Mutations in a minibinder against a betaproteobacterial acyltransferase

The target was an acyltransferase from unclassified Betaproteobacteria, or possibly one domain of it.

Target sequence: MTEEKPKTEYARFDGEADFQKAVEHLVEQPGRELRIFDPDLSALRVNSPARIALLEKFLRTSRTRKIYIVVHDTEHLSRYCPRMLALLKLFTHAIQINRSYEEIRNLQDAFLVLDAQHYLRRPVAGHFRGVIALHDETEALAMRARFQEIWAASFPGVSSTTVGL

Starting binder sequence: MLSFEEKQKARRKFIKSQPNKEVRKLLAKGLELSQDGNYIKVEVKLYKFIKEKTGKDVKDVSDEELEKLFDEFEKKIKQ

All structures and binding outcomes came from computed predictions of the interface, not from measurement.

(1) The first candidate combined two binder mutations, K13E in helix 1 and I40R in helix 3, and was predicted to bind far worse than the starting design, which remained the baseline. K13 had formed a salt bridge with target E139. I40 had rested against target L107, R146 and E149, with a backbone hydrogen bond to E149. The mutant could not be placed reliably on the target, so its contacts were unknown. A glutamate at position 13 might have repelled E139, and an arginine at position 40 might have forced a positive charge against L107 and R146, but this candidate could not separate the two effects.

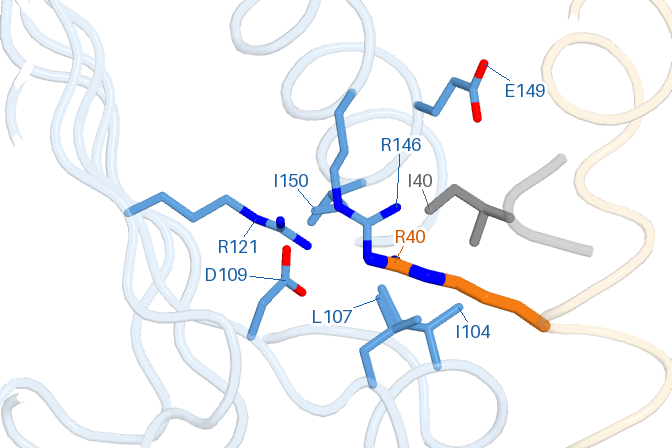
Binder mutation I40R, laid onto the earlier pose, with the old side chain in gray, the new one in orange and target residues including L107, R146 and E149 in blue. The close-ups each come from a single predicted structure, whose polar contacts are dashed; the text follows the consensus of the predictions, so the two can differ.

(2) F70Y, in helix 4 of the binder, was predicted to be advantageous, and this candidate became the baseline. The mutation added a hydroxyl group to an aromatic ring. Neither the phenylalanine nor the tyrosine touched the target consistently, so the contacts did not explain the gain. An effect on the binder's own fold was one possibility.

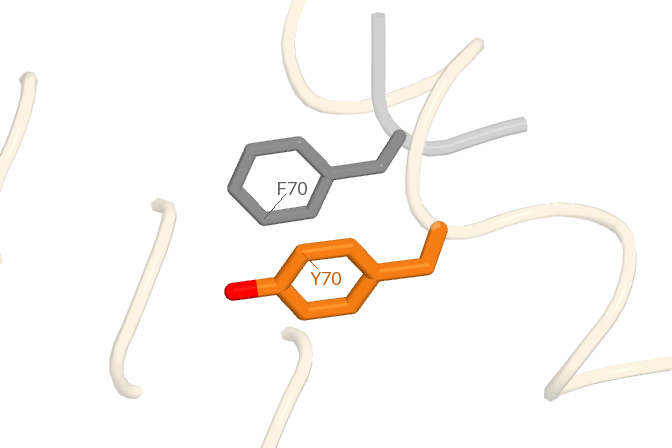
Binder mutation F70Y, with no target residue near enough to be drawn.

(3) With V61I, in a binder loop, the next candidate was less likely to bind, by the model, and was set aside. Position 61 had no lasting contact with the target before or after the mutation. Elsewhere, binder I40 gained packing against target I104 and binder V44 against target N106, while binder F14 lost its contacts with target A142 and M143. The larger side chain may have altered the binder's internal packing enough to unseat part of the F14 ring.

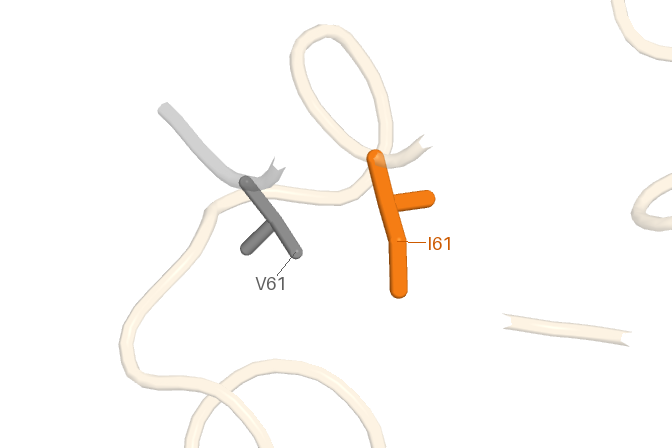
Binder mutation V61I, too far from the target for any of its residues to appear.

(4) K48T, in helix 3, was predicted to be tolerated, with essentially no change in binding, and the baseline kept its lysine. K48 had only grazed target N106, whereas the threonine formed a hydrogen bond with it. Polar groups give up bonds to water when they pair with each other, which may be why the new contact brought no clear benefit.

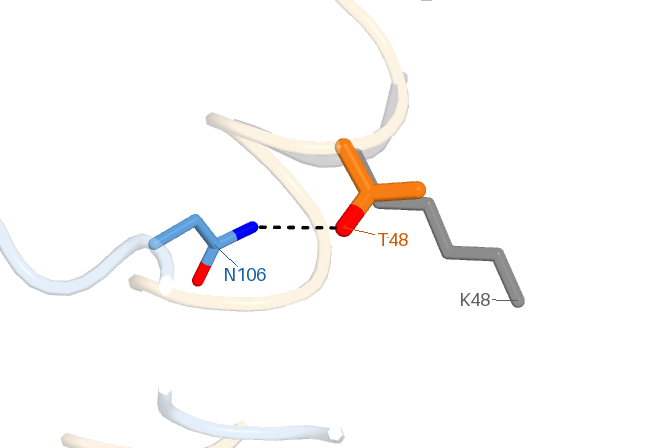
Binder mutation K48T beside target N106.

(5) Y47N, also in helix 3, was predicted to destabilize the complex severely and was not kept. The tyrosine had lain across N106, L107 and Q108 in a target loop, and with asparagine no dependable bound arrangement emerged. Asparagine can form hydrogen bonds but lacks the broad face and reach of an aromatic ring, so the binder probably relied on that ring to cover the loop.

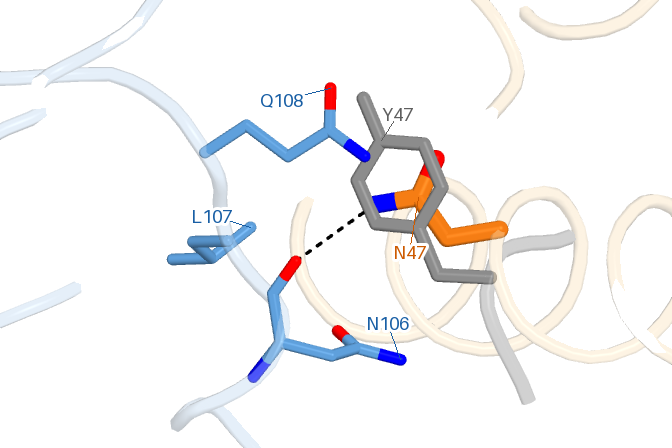
Binder mutation Y47N with target N106, L107 and Q108.

(6) The candidate carrying A10N in helix 1 was predicted to bind worse, and the baseline stood. In the baseline, the alanine made only light contact with target A142, while the larger asparagine packed against target A145. Binder F14 lost its contact with target A142, and binder E43 came close to the like charge of target D109. These costs may have outweighed new packing by binder I40 and V44 against target I104 and N106, respectively. A small side chain appeared to suit this face of the helix better.

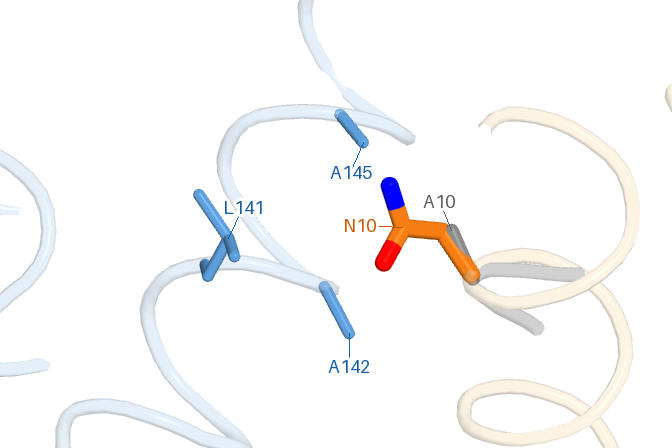
Binder mutation A10N, with the old binder laid onto the new pose, near target L141, A142 and A145.

(7) The loop mutation V58A was predicted to be harmful and was dropped. The valine had packed against target Q108, which the alanine scarcely reached. The simplest reading was that removing two methyl groups took away useful contact surface, since even a polar residue such as glutamine offers a carbon chain to pack against.

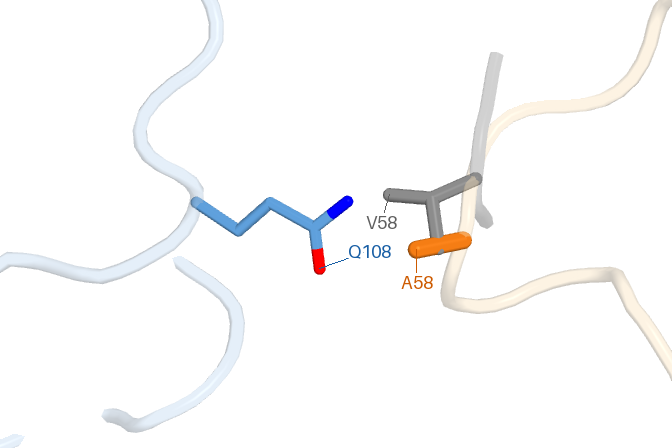
Binder mutation V58A next to target Q108.

(8) E43M, in helix 3, was predicted to stabilize the complex greatly, and it joined F70Y in the baseline. The glutamate had packed against target L107 and formed a salt bridge with target R146. The methionine merely brushed target E103 and I104, but the binder as a whole shifted on the target. Binder Q18 now packed against target L107 and made hydrogen bonds to target D109 and the backbone of target Q108. In exchange, binder I40, V44 and V58 lost their packing against target L107, I104 and Q108, respectively. The gain therefore seemed to come from the new arrangement more than from the methionine's own contacts. Removing the charge, and the salt bridge with it, may have freed the binder to settle where Q18 could engage the target loop.

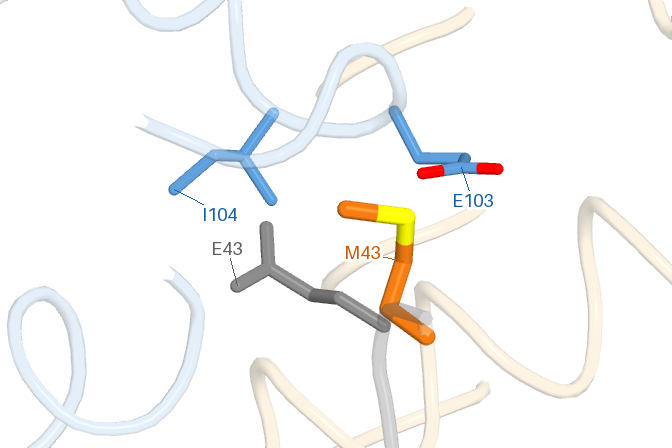
Binder mutation E43M, with the old binder laid onto the new pose, near target E103 and I104.

(9) G30S in helix 2 and T54A in helix 3 together made the candidate more likely to bind, by the model, and both were carried into the baseline. Neither position held a persistent contact with the target in either form, although binder L27 gained packing against target L107. Serine is less flexible than glycine, and alanine favors a helix more than threonine does, so either mutation could have steadied the binder. Their separate contributions were not tested.

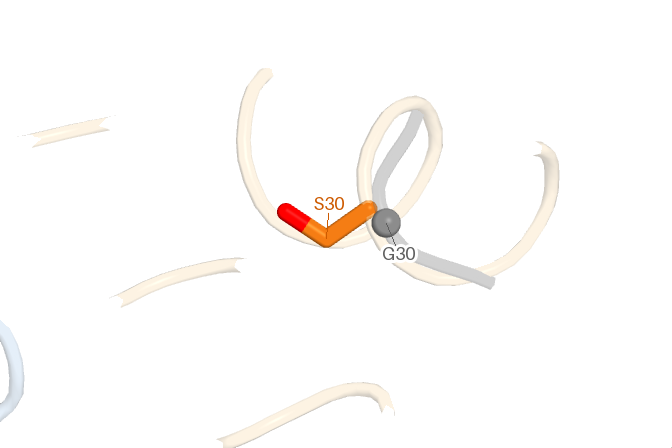
Binder mutation G30S, with no target residue close enough to show.

(10) For Y39R, in helix 3, the prediction was far worse binding, and the baseline was unchanged. The tyrosine had rested against target E149, whereas the arginine hardly touched it. Binder F14 also lost its packing against target R121, A142 and M143. A positive charge near E149 thus produced no salt bridge, perhaps in part because target R146 lay nearby. The aromatic ring may have helped to hold the binder at an angle that kept F14 seated.

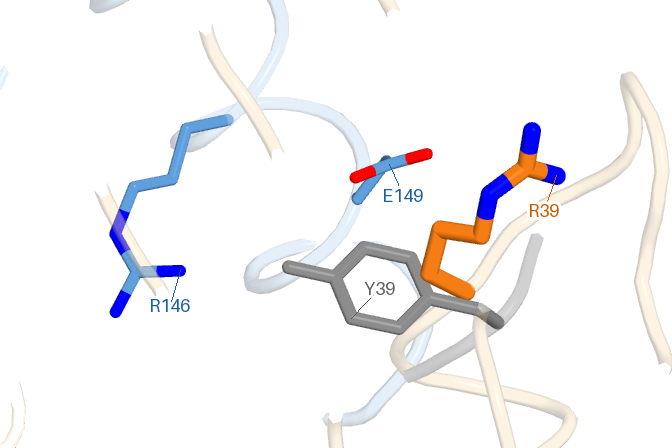
Binder mutation Y39R with target R146 and E149.

(11) Q18L, in the loop after helix 1, was predicted to be highly damaging and was not adopted. The glutamine had packed against target L107 and hydrogen-bonded to target D109 and the Q108 backbone, but the leucine only lay against D109. Binder N38 and Y39 also lost their contacts with target E149, including a hydrogen bond from N38 to its backbone. New packing of binder P19 against target V124 and binder M43 against target I104 did not compensate. Leucine is close to glutamine in size but has no polar side-chain atoms, which suggested that this site needed the amide.

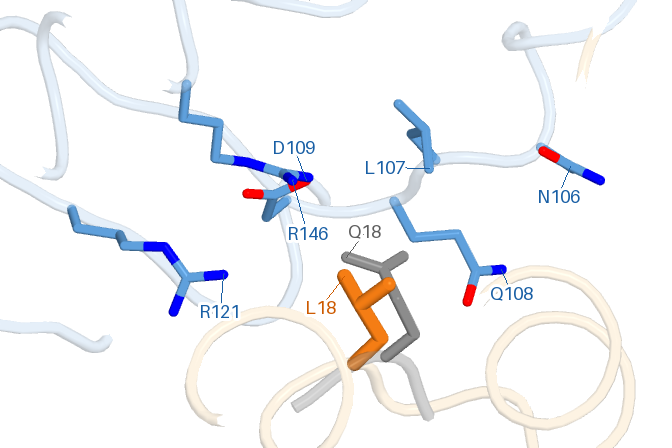
Binder mutation Q18L among target residues including L107, Q108 and D109.

(12) The helix 1 mutation R11M was predicted to destabilize the complex, so the baseline retained its arginine. R11 had formed a salt bridge with target E149, and the methionine packed against target R146 instead. Binder N38 lost its hydrogen bond to the E149 backbone, and binder Y39 and I40 lost packing against target E149 and I104, respectively. Binder P19 and M43 gained the same contacts as in the previous candidate. The charge pair probably helped to secure the other binder residues around E149, a role that a long but neutral side chain did not fill.

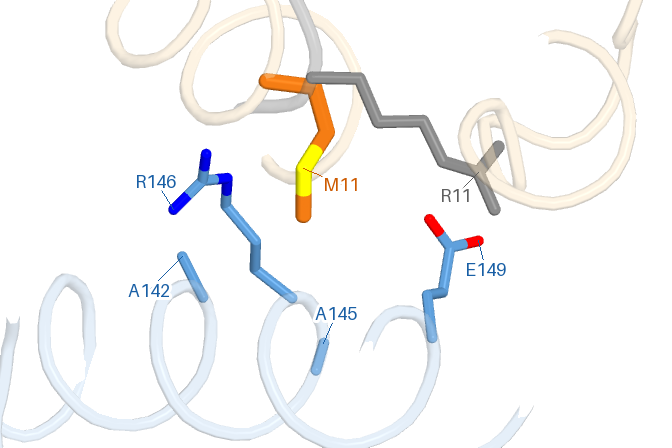
Binder mutation R11M with target A142, A145, R146 and E149.

(13) K13H, in helix 1, was predicted to be harmless but offered no advantage, and it was not carried forward. The lysine's salt bridge with target E139 disappeared, and the histidine made only a glancing contact with target R121. This salt bridge apparently mattered less than that of binder R11. Because histidine is usually neutral, the result left open whether the charge reversal of K13E in the first candidate had carried a cost.

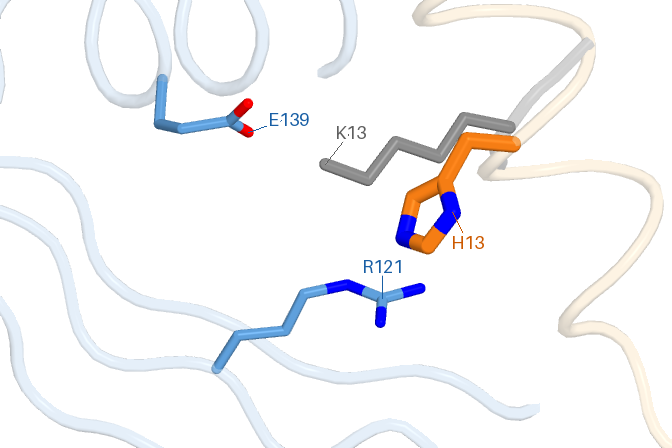
Binder mutation K13H near target R121 and E139.

(14) I40K, in helix 3, left the candidate far less likely to bind, by the model, and the baseline kept its isoleucine. I40 had packed against target I104 and E149, while the lysine variant had no well-defined position on the target. This echoed the first candidate, which contained I40R, but here a single mutation was enough. Despite the nearby E149, the site appeared to need a compact hydrophobic side chain, plausibly because a long, positive one would be partly buried close to target I104, I150 and R146.

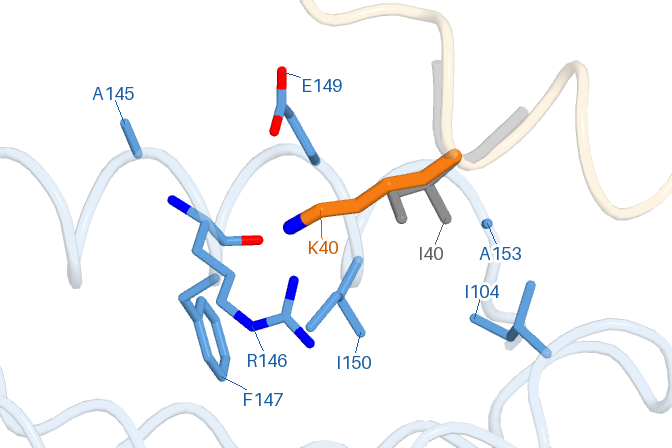
Binder mutation I40K, laid onto the earlier pose, among target residues including I104, R146, E149 and I150.

(15) With K41N, at the next position in helix 3, the candidate was predicted to bind about as well as the baseline, which stayed in place. The lysine had packed against target A152, and the shorter asparagine just reached target A152 and A153. That packing seemed to contribute little, in contrast to the packing of the neighboring binder residues Y39 and I40.

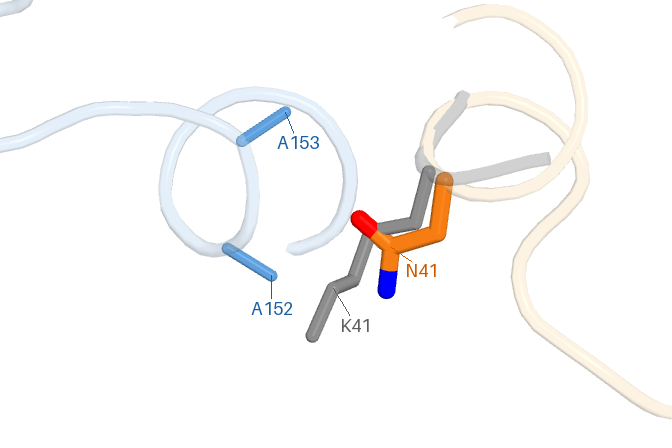
Binder mutation K41N beside target A152 and A153.

The best design overall was the ninth candidate, which carried G30S, E43M, T54A and F70Y. It was predicted to bind far better than the starting design, and its interface was modelled with confidence.

Final binder sequence: MLSFEEKQKARRKFIKSQPNKEVRKLLAKSLELSQDGNYIKVMVKLYKFIKEKAGKDVKDVSDEELEKLYDEFEKKIKQ

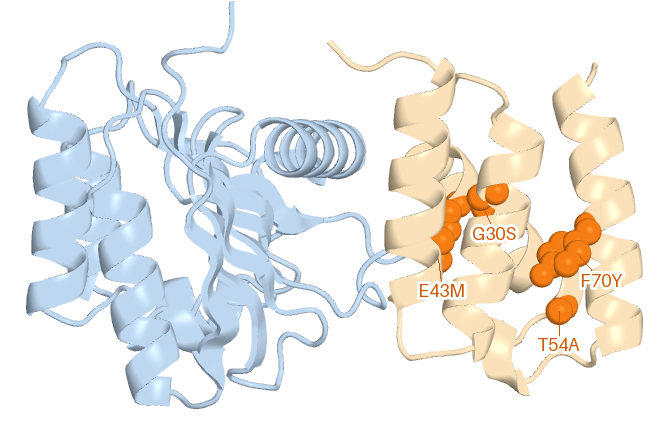
The whole final complex, with the target in pale blue, the binder in pale orange and the side chains that differ from the start as orange spheres.

The predictions favored a binder that engaged both the target helix around A142 to E149 and the target loop from Y101 to D109. Against the helix, the best design placed the aromatic ring of binder F14 on target A142, M143 and R146, as well as the nearby R121. F14 was never mutated, but candidates that lost some of these contacts were predicted to bind worse. Around target E149, the predictions favored a positive charge at binder position 11, an aromatic ring at 39 and a compact hydrophobic residue at 40. Along the loop, they favored a hydrogen-bonding amide at binder position 18, facing target Q108 and D109, while binder V44, Y47 and K48 covered target E103. Methionine in place of glutamate at binder position 43 gave the largest predicted gain, apparently by allowing this arrangement.

The predictions argued against a positive charge at binder position 39 or 40, and against replacing the polar contacts of Q18 or R11 with hydrophobic ones. Before the binder shifted, they also favored keeping a small residue at position 10, the ring at 47 and valines at 58 and 61, although these were not retested afterward. Binder positions 13, 41 and 48 were more permissive, each accepting the neutral polar residue tried there with little change in predicted binding.